Scientist: The target is an ankyrin repeat protein from an unclassified Nitrospira, possibly just one domain: MAGDTTGARQSVSGIANRSYLREAWQTILFVAAGHRDVQGVKDTIVSCPDQSLLRCHAYRDIPLDFLKDGNLAGAVEIAQTMGDCGGLPLLLIVVYLMDKGDLVRARETLPHIADDGIRTFILNMMDERQEKDRDRPDTSHP

The starting binder is a nanobody: DVQLQESGGGLVQAGGSLRLSCAASGSILSFWLIGWWRQAPGKEREFVARILGNSDTKLADSVKGRFTISIDSAENTLALQMNRLKPEDTAVYYCFAINRRLYWGQGTQVTVSS

In silico complex, binder last:
Amino acid sequence: MAGDTTGARQSVSGIANRSYLREAWQTILFVAAGHRDVQGVKDTIVSCPDQSLLRCHAYRDIPLDFLKDGNLAGAVEIAQTMGDCGGLPLLLIVVYLMDKGDLVRARETLPHIADDGIRTFILNMMDERQEKDRDRPDTSHP
Amino acid sequence: DVQLQESGGGLVQAGGSLRLSCAASGSILSFWLIGWWRQAPGKEREFVARILGNSDTKLADSVKGRFTISIDSAENTLALQMNRLKPEDTAVYYCFAINRRLYWGQGTQVTVSS
């Protein structure tokens, strides 16, 4: 069972030392991510009793790793489950899609970014890129 | 609340160089995306350069080969080295930084005379 983090989560419930507890939860998370188990990653995040144990920077790249393997939906689901930690991963997803030229999926993903200022900033970057492409000589002839 | 302050702007002859700096009140390495935009008179703001995740650098095509963006972690600043400046680089240059919110600096004027 790819989501066999249930047993591991029960084992960590007895750990009193906060530093060891943090390392244990992060290890469970990375095991699920290594198996590319979207639900296991989400279940681990939701089951963690204190989100500070997961430290945002320690797992910020997990959603992007799923996207690079072709799973945009899984990447977004994980980033959304990360709560306050999901802001950077969502930004990474959108910028990665823009850099690959996939402006359609970038625009579809952008609404998941909570801050209006950031969304407007990124929309302006996409519109500038879109305008430059429209002004290029069309080498395709329908 | 993050404060960004640009410095290093000024008047320079075409072909010359300038180095802009952006100082942040918090750790510069804590930002997710940091960079520079510029606005020339009568034009909309345009992207110049950015660093994503402290390592992934991108510059606008109009400045590639002439401008370099970097973080000086010892000075806690973002820098934009501008070489072989042209009159069309004349603009107000704005530092921006993104974490949970978008922050802008006040801008620094760069004027390139022919």
């Amino acid at each position: 069972m790819a989501g066999d983090t249930t047993g591991a989560r029960q084992s960590v419930s007895g750990i009193a030392n906060r530093s060891y507890l943090r390392e244990a939860w992060q290890t469970i998370l990375f095991v699920a991510a290594g198996h590319r188990d979207v639900q296991g990653v989400k279940d681990t995040i939701v089951s963690c009793p204190d989100q500070s144990l997961l430290r945002c920077h320690a797992y910020r790249d997990i959603p992007l790793d799923f996207l690079k393997d072709g799973n945009l939906a899984g990447a977004v689901e994980i980033a959304q489950t990360m709560g306050d930690c999901g802001g950077l991963p969502l930004l990474l997803i959108v910028v990665y899609l823009m850099d690959k030229g996939d402006l359609v999926r970038a625009r579809e993903t952008l609404p998941h970014i909570a801050d209006d200022g950031i969304r407007t900033f990124i929309l302006n970057m996409m519109d500038e890129r879109q305008e430059k492409d429209r002004d290029r000589p069309d080498t395709s002839h329908p | 609340d993050v404060q960004l302050q640009e410095s290093g702007g000024g008047l320079v002859q075409a072909g010359g160089s300038l180095r802009l700096s952006c100082a942040a009140s918090g750790s510069i390495l804590s930002f997710w995306l940091i960079g520079w935009w510029r606005q020339a008179p009568g034009k909309e703001r345009e992207f110049v350069a950015r660093i994503l995740g402290n390592s992934d650098t991108k510059l606008a095509d109009s400045v590639k080969g002439r401008f370099t963006i970097s973080i000086d972690s010892a000075e806690n600043t973002l820098a934009l080295q501008m070489n072989r400046l042209k009159p069309e680089d004349t603009a107000v240059y704005y530092c921006f930084a993104i974490n949970r919110r978008l922050y802008w600096g006040q801008g620094t004027q760069v004027t390139v005379s022919s």

Where do they meet?

Colleague: On a mostly helical surface. Numbering each chain sequentially, without an antibody scheme, the target offers a hydrophobic patch of Leu88, Leu91, Leu92, Val95, Ile118, Phe121 and Met125, along with charged residues such as Arg60 and Asp99. The binder uses all three CDR loops and some framework. All structures and binding changes here come from computation, with nothing measured at the bench.

Scientist: What would you anticipate from methionine in place of Arg101 in the binder's CDR3?

Colleague: A decline in predicted binding. Arg101 only grazes target Asp115 and Ile118, and the mutant has no reliable pose, so the contacts don't explain the loss. The starting design remains the template, the best so far, on which each trial builds.

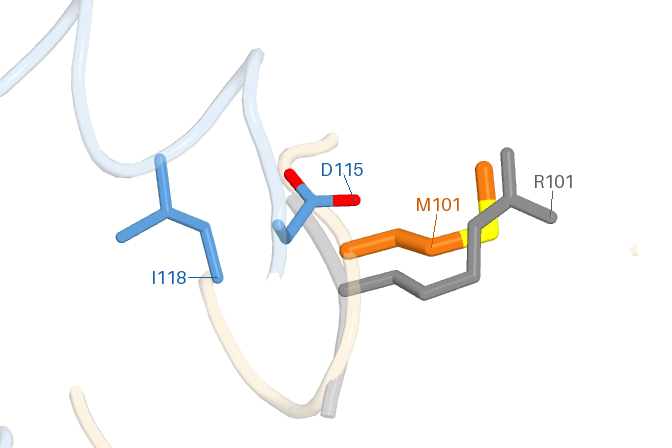
Methionine in place of Arg101 near target Asp115 and Ile118, with the old side chain gray, the new one orange and target residues blue. These views use one predicted model apiece and draw its polar contacts as dashes; the description keeps to bonds found in a majority of the models.

Scientist: Good or bad for binding: tyrosine in place of Trp32, in CDR1?

Colleague: Bad, by prediction. Trp32 lies against target Gly87, Leu88 and Leu91. The mutant's placement is uncertain, but tyrosine's smaller ring may cover that surface less well.

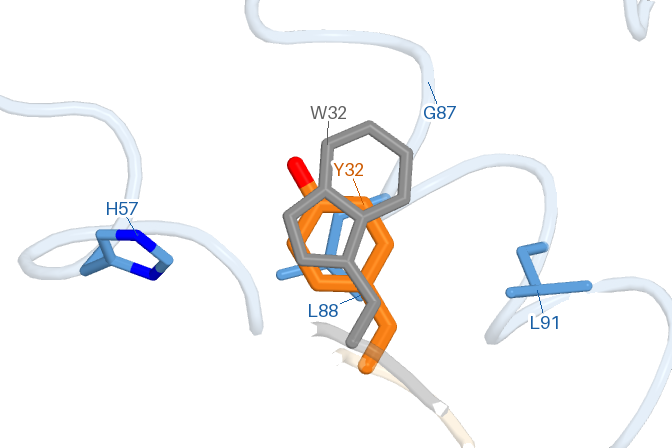
Tyrosine in place of Trp32, with target Gly87, Leu88 and Leu91.

Scientist: Does isoleucine in place of Arg50, with valine in place of Ile98, weaken the interaction?

Colleague: Yes, it is predicted to weaken greatly, leaving no dependable pose. Arg50 in CDR2 forms a salt bridge with target Asp99, which isoleucine cannot make. Ile98 in CDR3 rests on target Ile118 and Phe121, and valine is one carbon smaller. Either mutation could be responsible.

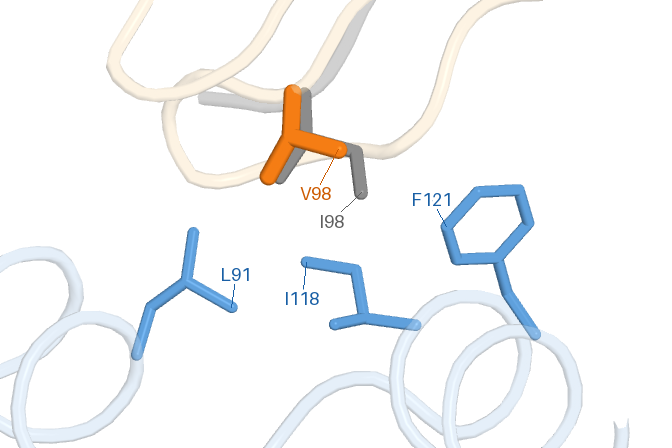
Valine in place of Ile98, laid onto the earlier design's pose beside target Leu91, Ile118 and Phe121.

Scientist: What would you expect from phenylalanine in place of both Leu33 and Leu102?

Colleague: A decline in modelled binding. Leu33 in CDR1 brushes target Leu91 and Phe121, while Leu102 in CDR3 sits against target Gly117 and Phe121. The rings might crowd the interface, but the pose is unresolved and neither mutation can be singled out.

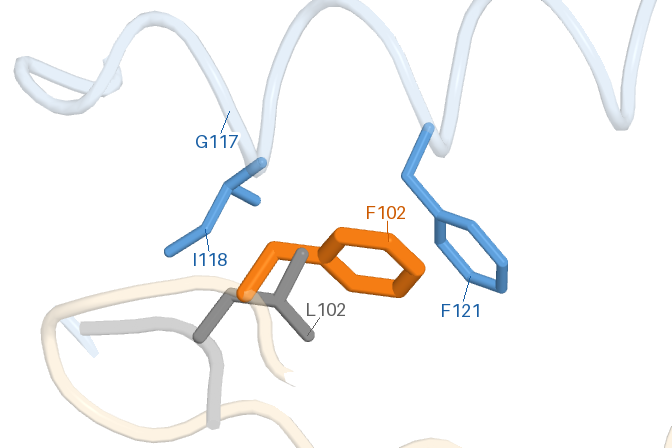
Phenylalanine in place of Leu102, with target Gly117, Ile118 and Phe121.

Scientist: Good or bad: valine in place of both Ile98 and Leu102?

Colleague: Bad for predicted binding. Both original CDR3 side chains meet target Phe121, so shortening them plausibly loosens the packing around its ring. There is no trustworthy mutant pose to confirm that.

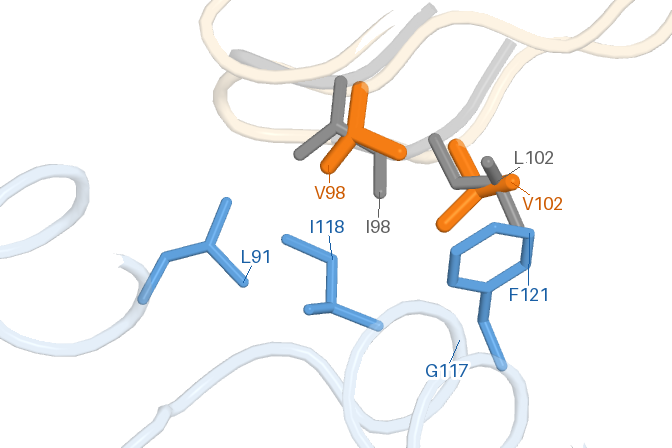
Valine in place of Ile98 and Leu102, with target Leu91, Gly117, Ile118 and Phe121.

Scientist: Does methionine in place of Leu33, with glycine in place of Arg100, weaken the interaction?

Colleague: No, the modelled interaction tightens. Met33 settles against target Leu91, which leucine only skimmed, perhaps because an unbranched chain adapts more easily. In CDR3, Gly100 keeps arginine's faint contact with target Asp115 and Ile118 but loses that with Asp84. Either could account for the gain, and both enter the template.

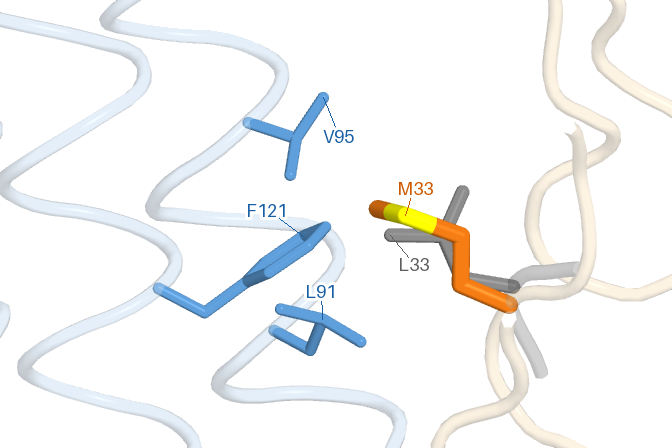
Methionine in place of Leu33, with target Leu91, Val95 and Phe121.

Scientist: On that template, what do you anticipate from valine in place of Ile98 alone?

Colleague: A predicted decline. Valine keeps contact with target Ile118 but loses Phe121, suggesting that isoleucine's extra carbon helps span the two.

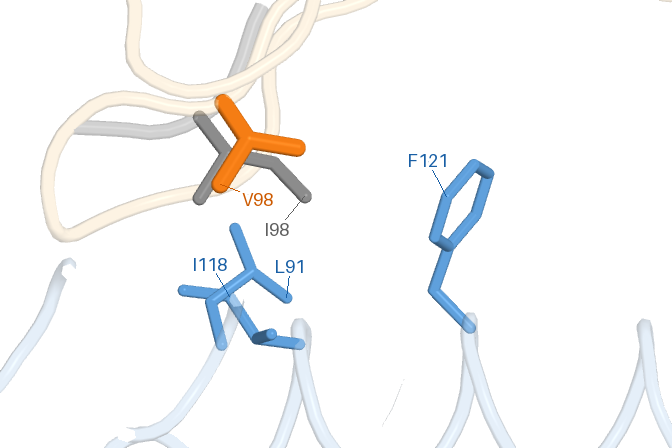
Valine in place of Ile98, with target Leu91, Ile118 and Phe121.

Scientist: Is glutamate in place of Trp32 good or bad?

Colleague: Bad for computed binding. Of tryptophan's target partners, Gly87, Leu88 and Leu91, glutamate retains only Leu88. A smaller, charged side chain probably suits this nonpolar surface poorly.

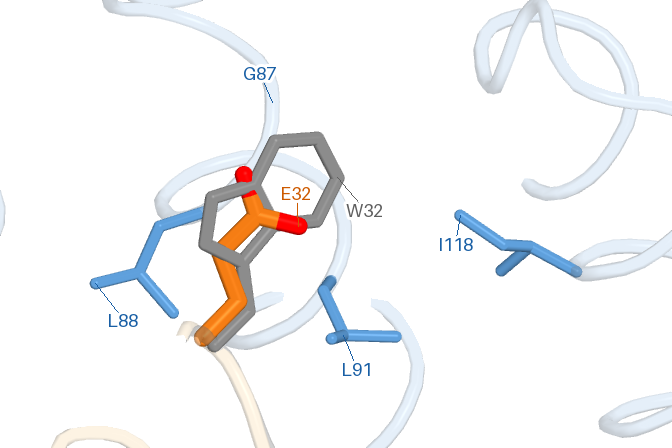
Glutamate in place of Trp32, with target Gly87, Leu88, Leu91 and Ile118.

Scientist: Does tyrosine in place of Trp32, with leucine in place of Arg50, weaken binding?

Colleague: Yes, sharply, in the prediction. No convincing pose emerges. Tyrosine was already unfavorable on the starting design, and leucine cannot keep the salt bridge to target Asp99, which may add to the cost.

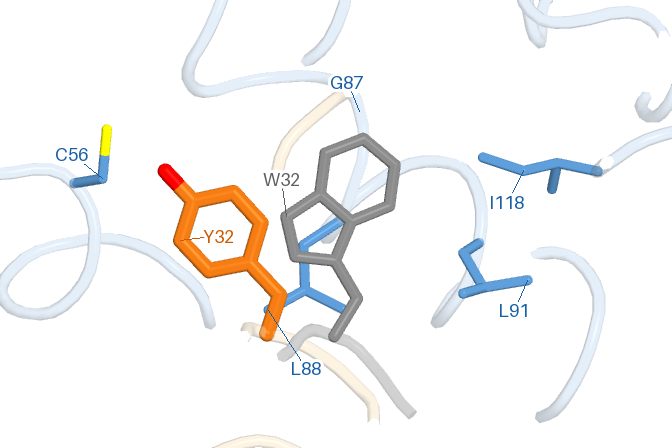
Tyrosine in place of Trp32, with target Gly87, Leu88, Leu91 and Ile118.

Scientist: What outcome would you expect from phenylalanine in place of Leu52, in CDR2?

Colleague: A large decline in predicted binding. The template's Leu52 nestles among target Leu91, Leu92 and Val95. The mutant cannot be placed reliably, but a rigid ring may not fit there.

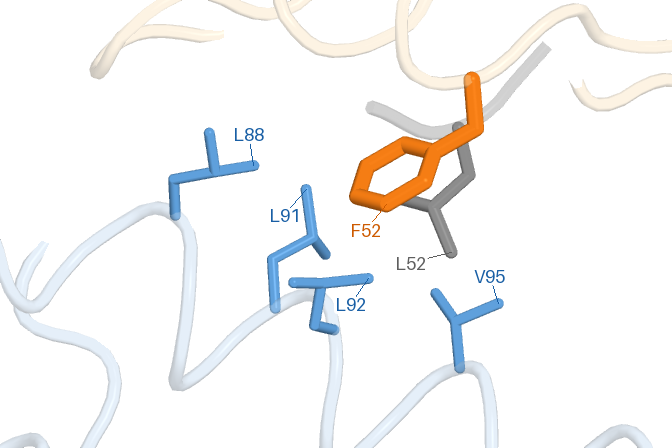
Phenylalanine in place of Leu52, with target Leu88, Leu91, Leu92 and Val95.

Scientist: Good or bad: isoleucine in place of Met33?

Colleague: Very bad, as modelled. Met33 leans on target Leu91, while isoleucine's contacts are uncertain. Since both leucine and methionine allow a defined complex, branching right next to the backbone may be the difficulty.

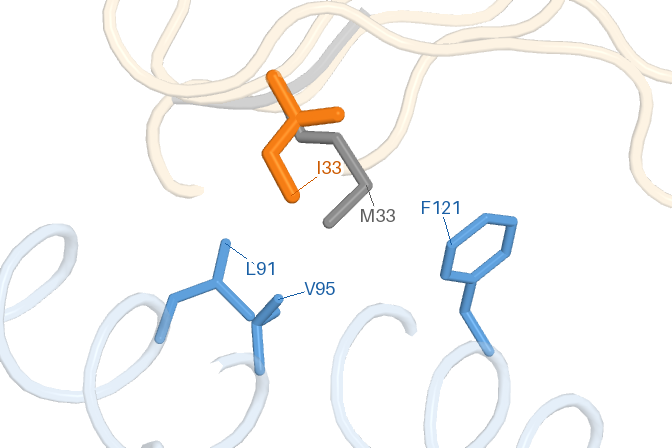
Isoleucine in place of Met33, with target Leu91, Val95 and Phe121.

Scientist: Does methionine in place of Leu52 weaken the interaction?

Colleague: Yes, the computed interaction is much weaker. Methionine holds on to target Val95 but loses Leu91 and Leu92. Together with the phenylalanine result, this suggests that leucine's compact, forked shape matters beyond its hydrophobicity.

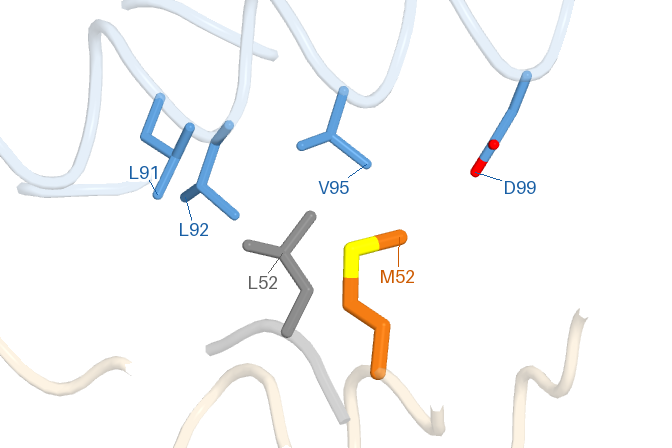
Methionine in place of Leu52, with target Leu91, Leu92, Val95 and Asp99.

Scientist: What do you anticipate from glycine in place of Ser55, in CDR2?

Colleague: An improvement in predicted binding. Serine scarcely reaches target Arg60, and glycine makes no stable contact, so the benefit seems indirect, perhaps through a more pliable loop. Binder Asn54 now meets target Leu92, and binder Asp56 is no longer close to the like-charged target Asp99, though binder Leu52 loses target Leu91. Gly55 joins the template.

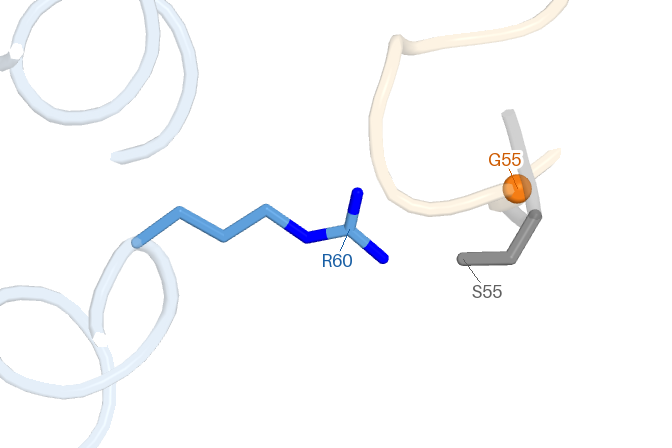
Glycine in place of Ser55, with target Arg60.

Scientist: Good or bad: alanine in place of Gly53, with valine in place of Phe96?

Colleague: Good, by prediction. Ala53 in CDR2 keeps the backbone hydrogen bond to target Arg60 and adds nonpolar contact with Leu88. Val96 in CDR3 touches target Phe121, as phenylalanine did. Elsewhere, binder Lys58 gains a salt bridge to target Asp99, and binder Ile98 reaches target Leu91. Against that, binder Asp56 is near Asp99 again, and binder Trp32 and Met33 lose contacts with target Ile118 and Leu91, respectively. Neither mutation can take sole credit, and both join the template.

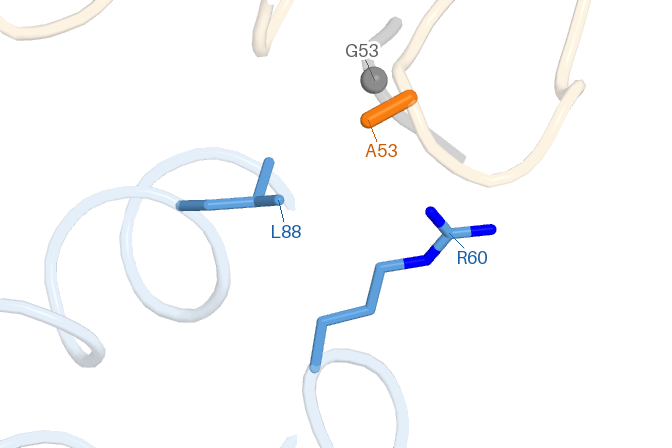
Alanine in place of Gly53, with target Arg60 and Leu88.

Scientist: Does tryptophan in place of both Ala53 and Lys58 weaken binding?

Colleague: Yes, predicted binding falls steeply, with no credible pose. In CDR2, tryptophan may be too bulky where alanine meets target Arg60 and Leu88, and it cannot replace lysine's salt bridge to target Asp99. This trial doesn't separate those effects.

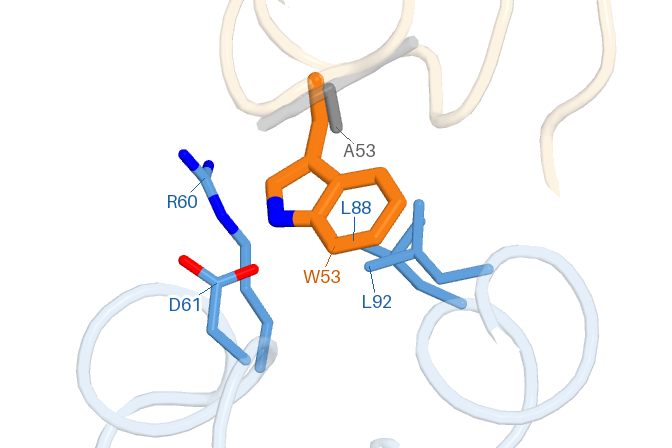
Tryptophan in place of Ala53, laid onto the earlier design's pose beside target Arg60, Asp61, Leu88 and Leu92.

Scientist: Which design comes out best overall?

Colleague: The one carrying Met33, Ala53, Gly55, Val96 and Gly100. Its interface is confidently modelled, and its predicted binding is far better than the starting design's: DVQLQESGGGLVQAGGSLRLSCAASGSILSFWMIGWWRQAPGKEREFVARILANGDTKLADSVKGRFTISIDSAENTLALQMNRLKPEDTAVYYCVAINGRLYWGQGTQVTVSS

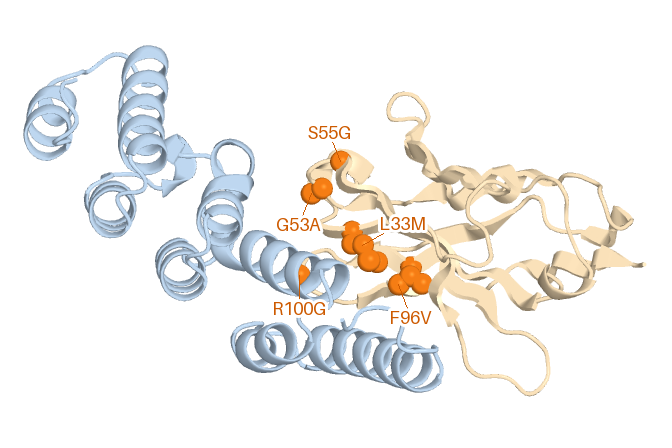
The final complex, with the target pale blue, the binder pale orange and side chains that differ from the start as orange spheres.

Scientist: So what does this target want from a binder?

Colleague: The predictions favor closely fitted hydrophobic side chains: tryptophan at binder position 32 over target Gly87, Leu88 and Leu91, leucine at 52 against target Leu92 and Val95, and isoleucine at 98 across target Leu91, Ile118 and Phe121. Binder Met33, Val96 and Leu102, with framework Trp37 and Trp104, also surround that phenylalanine.

They also appear to favor positive charge at binder positions 50 and 58, facing target Asp99, and small residues at 53, 55 and 100, although among these only Gly55 is tested alone. They argue against tyrosine or glutamate at 32, isoleucine at 33, phenylalanine or methionine at 52, and valine at 98. More tentatively, the paired mutations caution against removing either salt bridge, resizing Leu102 or putting a large ring at 33 or 53.